The surface this binder covers is mostly helical, with a short strand and the start of the chain at its edge, and it mixes exposed nonpolar side chains with acidic, basic and amide groups. It belongs to an HPt domain-containing protein from Negativicutes, and the binder is an antibody Fv. Every structure and binding effect described here is computed, not measured.

Target sequence: MTVYRIQIDQELADLIPGFMENRNSDIIQLTAALQQEDYAKIMVVGHTLKGIGGGYGFPVITDLGAAIEQAAKDQDIDKAYELVAELKAYLQSVEIVYE

Starting design: VH: QVQLVQSGAEVKKPGASVKVSCKGSGYTFKYFYIHWVRQAPGQRLEWIGEIFPVKGSTKYNQKFKGRVTLTVDISASTAYMELSSLRSEDTAVYYCAREDAFSSLPNSLDIWGQGTLVTVSS VL: DVVMTQSPLSLPVTPGEPASISCRSSQSLLNELGQNFLNWYLQKPGQSPQLLIYGASNRASGVPDRFSGSGSGTDFTLKISRVEAEDVGVYYCMQLSHEPLTFGQGTKVEIK

The predicted pose of the binder on its target:
Amino acid sequence: MTVYRIQIDQELADLIPGFMENRNSDIIQLTAALQQEDYAKIMVVGHTLKGIGGGYGFPVITDLGAAIEQAAKDQDIDKAYELVAELKAYLQSVEIVYE
Amino acid sequence: QVQLVQSGAEVKKPGASVKVSCKGSGYTFKYFYIHWVRQAPGQRLEWIGEIFPVKGSTKYNQKFKGRVTLTVDISASTAYMELSSLRSEDTAVYYCAREDAFSSLPNSLDIWGQGTLVTVSS
Amino acid sequence: DVVMTQSPLSLPVTPGEPASISCRSSQSLLNELGQNFLNWYLQKPGQSPQLLIYGASNRASGVPDRFSGSGSGTDFTLKISRVEAEDVGVYYCMQLSHEPLTFGQGTKVEIK
Repeated sequence: MTVYRIQIDQELADLIPGFMENRNSDIIQLTAALQQEDYAKIMVVGHTLKGIGGGYGFPVITDLGAAIEQAAKDQDIDKAYELVAELKAYLQSVEIVYE
Repeated sequence: QVQLVQSGAEVKKPGASVKVSCKGSGYTFKYFYIHWVRQAPGQRLEWIGEIFPVKGSTKYNQKFKGRVTLTVDISASTAYMELSSLRSEDTAVYYCAREDAFSSLPNSLDIWGQGTLVTVSS
Repeated sequence: DVVMTQSPLSLPVTPGEPASISCRSSQSLLNELGQNFLNWYLQKPGQSPQLLIYGASNRASGVPDRFSGSGSGTDFTLKISRVEAEDVGVYYCMQLSHEPLTFGQGTKVEIK
């Protein structure tokens, strides 16, 4: 598994554990939505990830959120599966360095 | 029933290639990673690589760089491992195994094929 | 490569008695989500490996509750509370955190 190092402002350090737990919840919701082909739910979660990635300084999460949202708009279920698997792999491989 | 069924045993000479197949059934094949693992006689299990069928992406153990190719045929729900330039030390049982790419649970290789014996001898 | 070291390598047991197998990783298997990328497999004689434990402590479906896993980071333990005759075989730990994925040497459990 490739390690992705990201620098995060130390002032956000107390928020990061909760932020990361919420991303695990997003994976659960996305996985269920994929199995049901619920494009509306996939789109909403993707849109939220796009916004939250920017707020916490995770550009990969922003980009994946935008791509997931777009795959749902296109009703491209295979691309949506691919992107959600990539999001899960990224989150499992992140190493956070503060400052 | 979820299962992975592999092709039969092969006997090869040094320098040849072998292509082992792994057919998945009972689940949506394209959404699970397929891993390849081998076990030489008396040796520990050794990871060869993985393929993600829906994306077509691969990762290889550097030990096999340039000699192994992983492919899939999604319409046949079948993964393939081709190992070239065979040597006697490549004699082993070769396994395929799947990994759920989407479960919130920690990753695991939960279903394994029955194994394919590849014997390389002069 | 991450080195996985098992102890003991051979474990003769009496049926009904407990067994314990140690696995040590040369690098931490714990990620930022608090997950440990450590699995345990049993390979019975003549069979392919079967998953026992994933994420260090979660039993796979259909695995008896006499099997339990514990540990975090670099040190992990598999315990069998009461060994049965069907438990014989080679037990492997496997790490899934670092490429290449690697296995321990195996622990051969036998009835004595």

Binder residues carry H: (heavy) or L: (light) and are numbered sequentially along each chain; target residues have no prefix. Each step ranks a variant against the baseline, the best design so far.

H:Tyr31 hydrogen-bonds to Asp78 and rests against Tyr81, while L:Glu32 contacts Ile96 and hydrogen-bonds to its backbone. Before H:Y31M and L:E32I go on the order sheet, are they predicted to hurt binding?

Yes, badly, and no reliable pose emerges. Neither new side chain can replace the old hydrogen bonding, a plausible cause, though the blame cannot be divided.

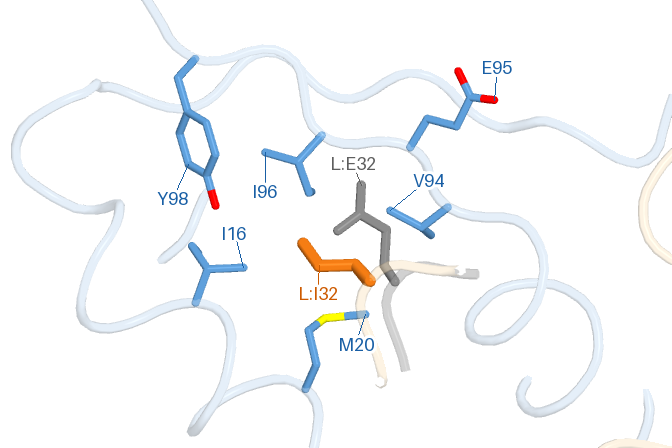
L:E32I near Val94, Glu95 and Ile96, with the old side chain gray, the new one orange and target residues blue. Dashes in these pictures mark polar contacts in a single prediction; the text counts only contacts that most of the models share.

Does predicted binding survive H:Y31R alone, which replaces the same tyrosine beside Asp78 and Tyr81?

No, it weakens sharply, leaving no trustworthy pose. Arginine might seem a natural partner for aspartate, but charge apparently cannot substitute for a ring that packs while positioning a hydroxyl.

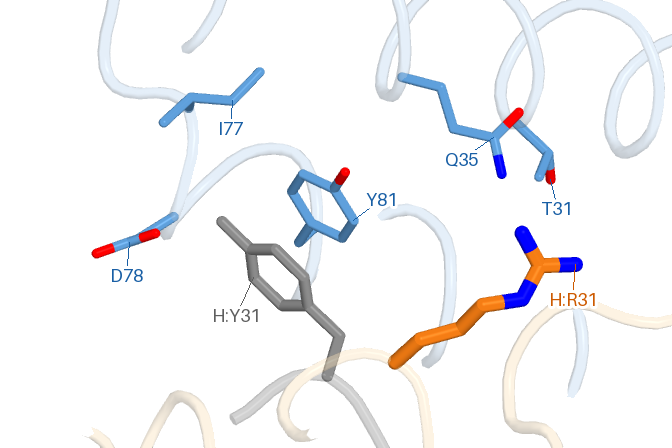
H:Y31R beside Asp78 and Tyr81.

H:Val54 lies against Asp78, and H:Asn107 hydrogen-bonds to Lys88 and Gln92. Which label fits H:V54E with H:N107H: beneficial, detrimental or neutral?

Strongly detrimental, in the prediction. The pose is uncertain, but glutamate may be repelled by Asp78, and histidine may fit poorly where the smaller amide sits.

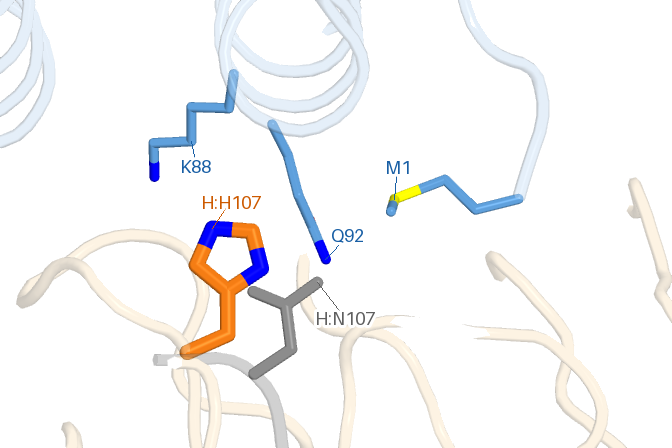
H:N107H near Lys88 and Gln92.

H:Tyr33 only grazes Ala85. Does H:Y33F make a better, worse or equivalent binder?

A worse one, as modelled. Phenylalanine makes no lasting contact, and its surroundings shift: H:Phe102 loses Val84, the backbone bond to Lys88 passes from H:Ser103 to H:Ser104, and contacts form with Ile28 and Asn24. The hydroxyl may matter indirectly, by positioning the third heavy-chain loop.

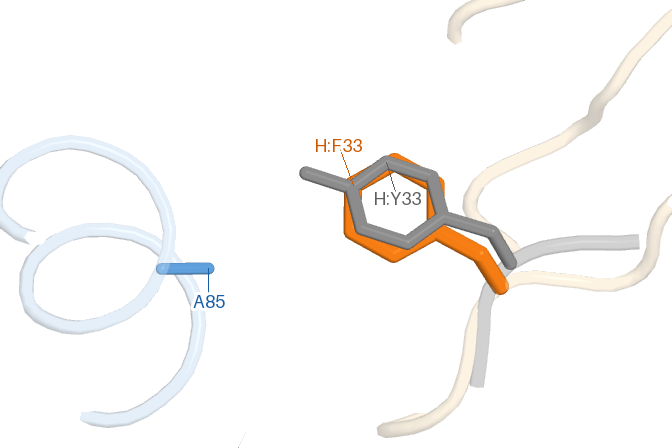
H:Y33F beside Ala85.

H:Val54 touches Asp78, while L:Ser97 scarcely reaches Met1. Gain, loss or no change from H:V54L with L:S97L?

A predicted gain, and both enter the baseline. H:Leu54 spans Asp78 and Glu82, and L:Leu97 forms a backbone-to-backbone hydrogen bond with Met1. Longer reach without added charge may help at the first site, and a repositioned backbone at the second; neither is tested alone.

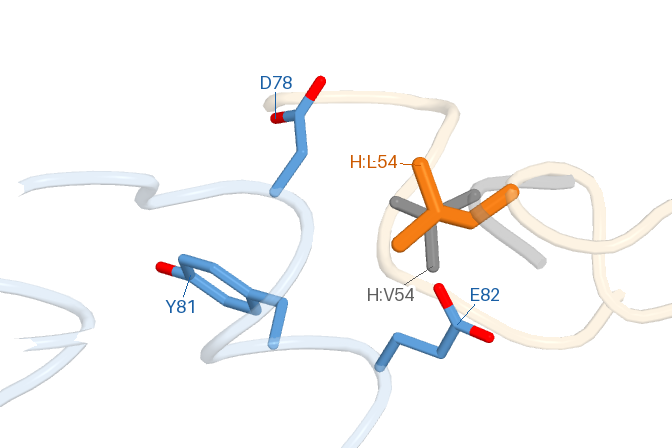
H:V54L among Asp78, Tyr81 and Glu82.

H:Ala101 hydrogen-bonds to Lys88 through its backbone. If H:A101I is ordered, should binding be expected to suffer?

No, it is essentially neutral, and the baseline keeps alanine. Isoleucine preserves the bond and adds packing against Ala85, apparently too little to matter here.

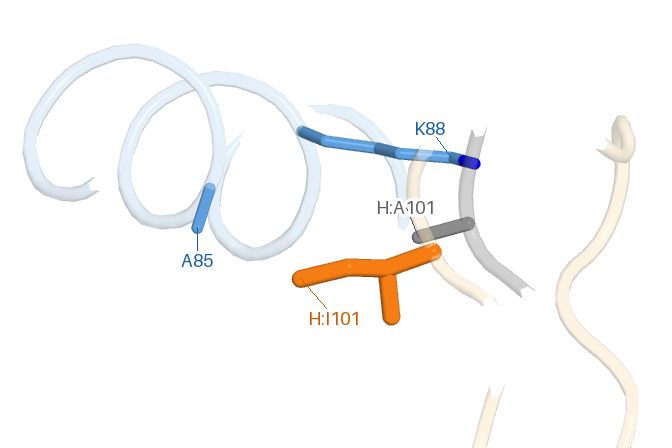
H:A101I beside Ala85 and Lys88.

H:Lys55 leans on Glu82, and L:Asn31 hydrogen-bonds to the backbone of Gln92. Does modelled binding come through H:K55R and L:N31D intact?

No, it falls steeply, with no dependable pose. Aspartate cannot donate a hydrogen bond as asparagine can, and arginine's broad tip may fit poorly. Either could be responsible.

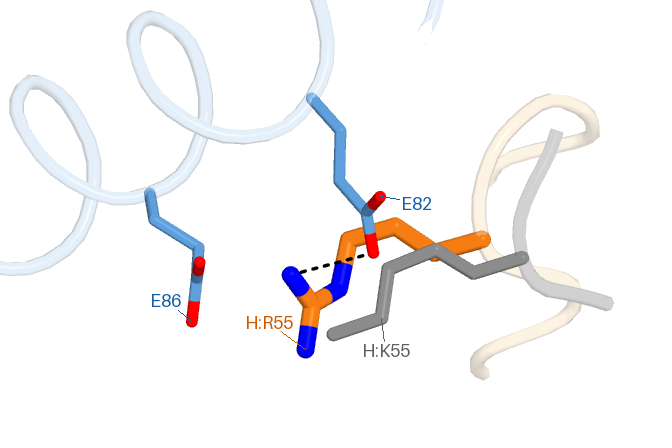
H:K55R near Glu82 and Glu86.

H:Leu54 covers Asp78 and Glu82, and H:Phe102 now sits against Thr31 and Tyr81. Is H:L54F with H:F102P beneficial, detrimental or neutral?

The predicted effect is severely detrimental, and the binder cannot be placed with confidence. Proline removes an aromatic surface and constrains the loop, while phenylalanine at H:54 may crowd the helix.

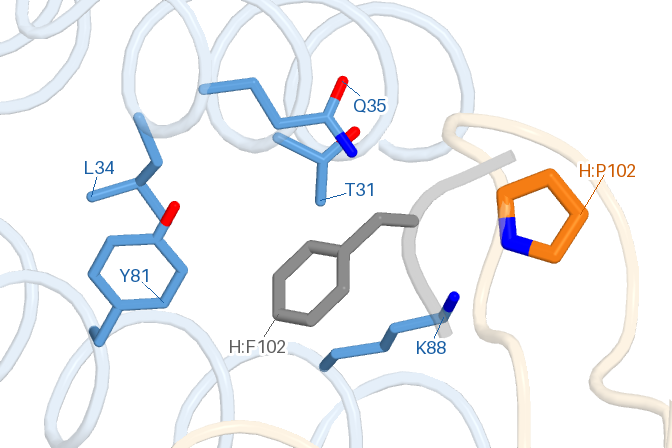
H:F102P laid onto the earlier design's pose, near Thr31, Leu34 and Tyr81.

H:Asn107 hydrogen-bonds to Lys88, and L:Phe37 touches Met1 and Gln92. How does H:N107Y with L:F37L rate: better, worse or equivalent?

A worse predicted binder. Both new residues contact Gln92, but their links to Lys88 and Met1 are gone. Those losses seem to outweigh fresh packing elsewhere, against Glu82, Val94 and Asn24.

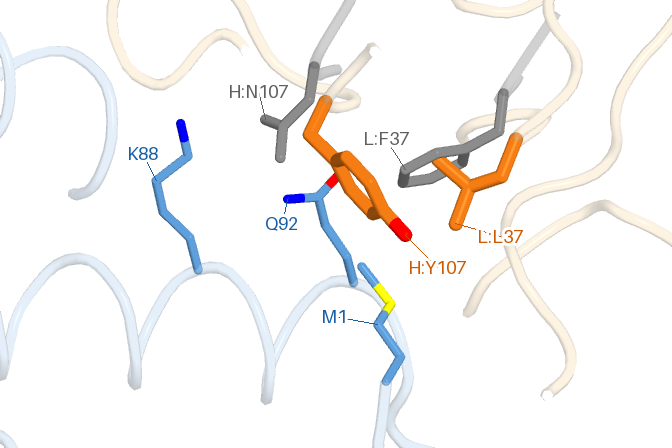
H:N107Y and L:F37L around Met1, Lys88 and Gln92.

H:Tyr31 lies against Asp78 and Tyr81, hydrogen-bonding to the former, and H:Leu105 meets Asn24 and Ile28. Do H:Y31M and H:L105Q bring a gain, a loss or no change?

A large computed loss. Methionine keeps only Tyr81, and glutamine leaves leucine's partners to brush Lys88 and Gln92. All three variants lacking H:Tyr31 fare badly, suggesting that its ring and hydroxyl matter, though losing the leucine may add to the damage.

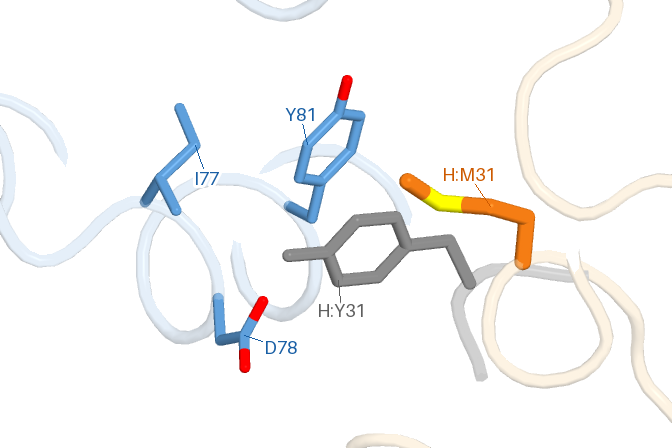
H:Y31M beside Ile77, Asp78 and Tyr81.

H:Phe102 rests on Thr31 and Tyr81. Before H:F102W joins the order sheet, is it predicted to harm binding?

No, it actually helps, and it joins the baseline. Tryptophan keeps both contacts, reaches Leu34, Val84 and Ala85, and hydrogen-bonds through its backbone to Gln35. The larger ring probably fills this mostly nonpolar patch between helices more completely.

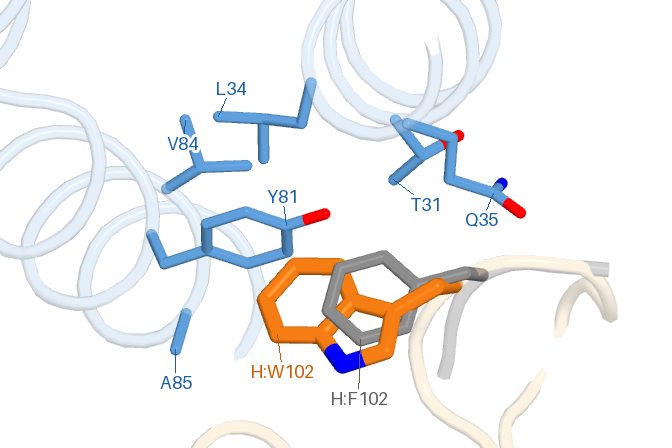
H:F102W among Thr31, Leu34, Tyr81, Val84 and Ala85.

L:Leu33 nestles against Met20 and Leu91, with a backbone hydrogen bond to Asn24. Does predicted binding survive L:L33K intact?

No, it weakens. Lysine still touches all three and hydrogen-bonds to Asn24, so the contacts do not explain the drop. Perhaps this greasy spot prefers leucine's shape and lack of charge.

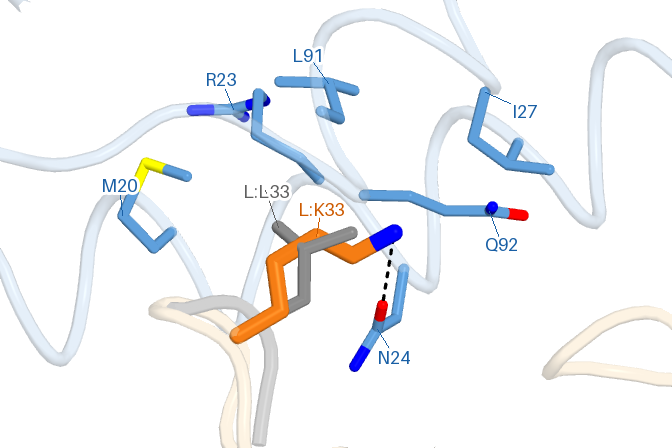
L:L33K near Met20, Asn24 and Leu91.

H:Trp102 covers the patch around Leu34 and Val84, and L:Leu33 covers Met20 and Leu91. Which describes H:W102Q with L:L33Q: beneficial, detrimental or neutral?

Detrimental, by prediction. H:Gln102 hydrogen-bonds with Thr31 and Tyr81 but packs only against the latter, while L:Gln33 keeps leucine's partners. Lost nonpolar coverage is a likely cost, which a new salt bridge from H:Lys55 to Glu86 evidently fails to repay.

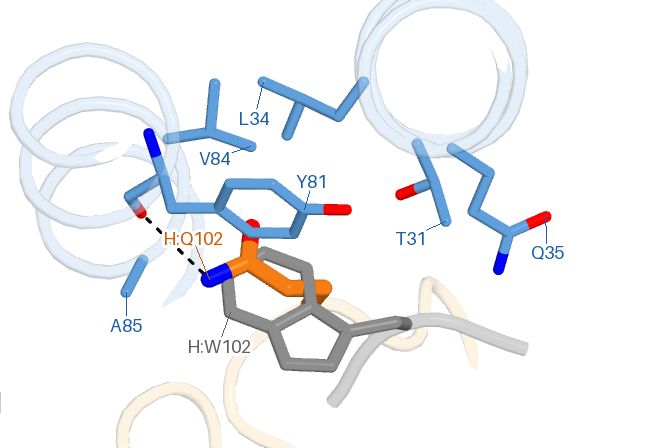
H:W102Q near Thr31, Leu34 and Tyr81.

On those same two patches, do H:W102L and L:L33I give a better, worse or equivalent binder?

A worse one, as computed. H:Leu102 retains Tyr81, Val84 and Ala85 but loses Leu34 and Gln35, while L:Ile33 keeps its packing without the hydrogen bond to Asn24. Nonpolar character alone seems insufficient; size and shape probably count too.

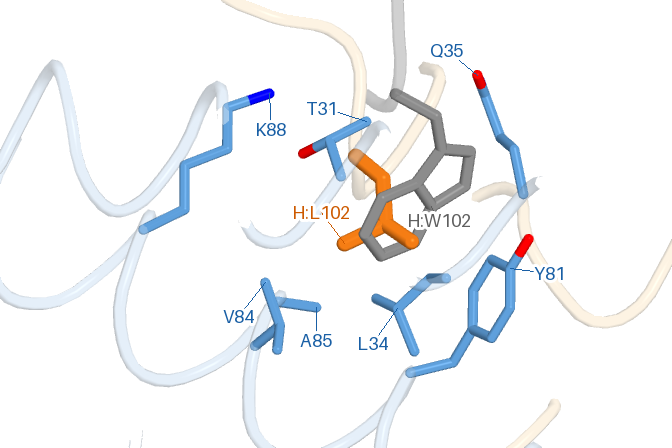
H:W102L near Leu34, Tyr81, Val84 and Ala85.

The backbone of H:Ala101 hydrogen-bonds to Lys88, and L:Gln35 hydrogen-bonds to Asn24. Gain, loss or no change from H:A101I with L:Q35N?

A predicted gain, and both are kept. The two bonds persist, and isoleucine adds contact with Ala85. Since H:A101I alone is neutral in an earlier baseline, the benefit may come from the shorter amide, or from isoleucine now adjoining tryptophan. The contacts cannot settle which.

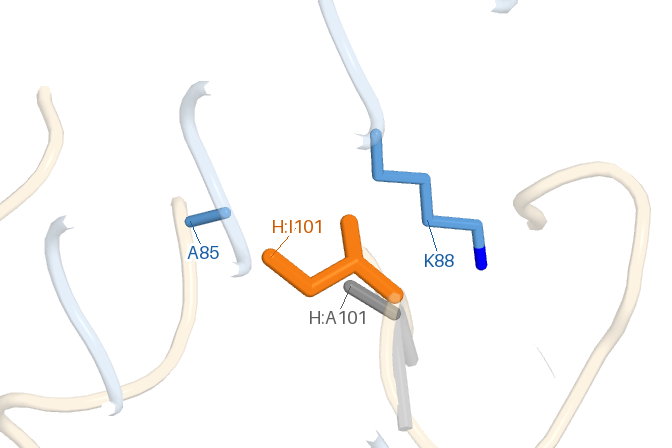
H:A101I with Ala85 and Lys88.

That variant is the best overall, predicted to bind far better than the start. It carries H:V54L, H:A101I, H:F102W, L:Q35N and L:S97L.

Final design: VH: QVQLVQSGAEVKKPGASVKVSCKGSGYTFKYFYIHWVRQAPGQRLEWIGEIFPLKGSTKYNQKFKGRVTLTVDISASTAYMELSSLRSEDTAVYYCAREDIWSSLPNSLDIWGQGTLVTVSS VL: DVVMTQSPLSLPVTPGEPASISCRSSQSLLNELGNNFLNWYLQKPGQSPQLLIYGASNRASGVPDRFSGSGSGTDFTLKISRVEAEDVGVYYCMQLLHEPLTFGQGTKVEIK

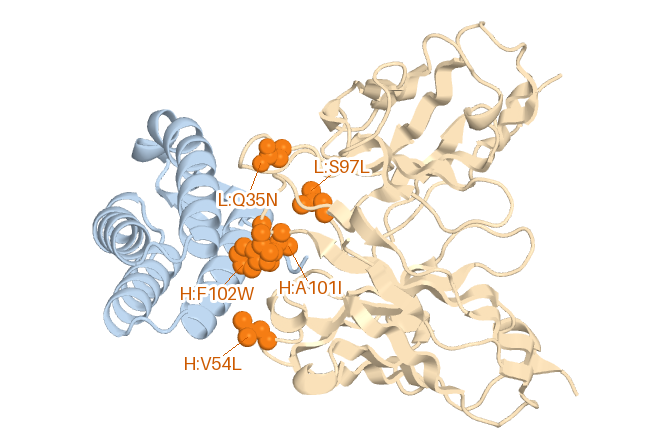
The final complex, with the target pale blue, the binder pale orange and side chains that differ from the start as orange spheres.

Against this target, the predictions most clearly favor two aromatic anchors: tryptophan at H:102 on the patch around Leu34, Tyr81 and Val84, and tyrosine at H:31 bridging Asp78 and Tyr81. Single mutations also support leucine at L:33, against Met20 and Leu91, and tyrosine at H:33 despite its slight contact.

With less certainty, because the evidence comes from pairs, they favor leucines at H:54, H:105 and L:97, isoleucine at H:101, and asparagines at H:107, L:31 and L:35 for hydrogen bonds to Lys88, Gln92 and Asn24. They argue against shrinking H:102, giving up established hydrogen bonds, and placing a charge where an uncharged side chain already packs, even when an opposite charge lies nearby.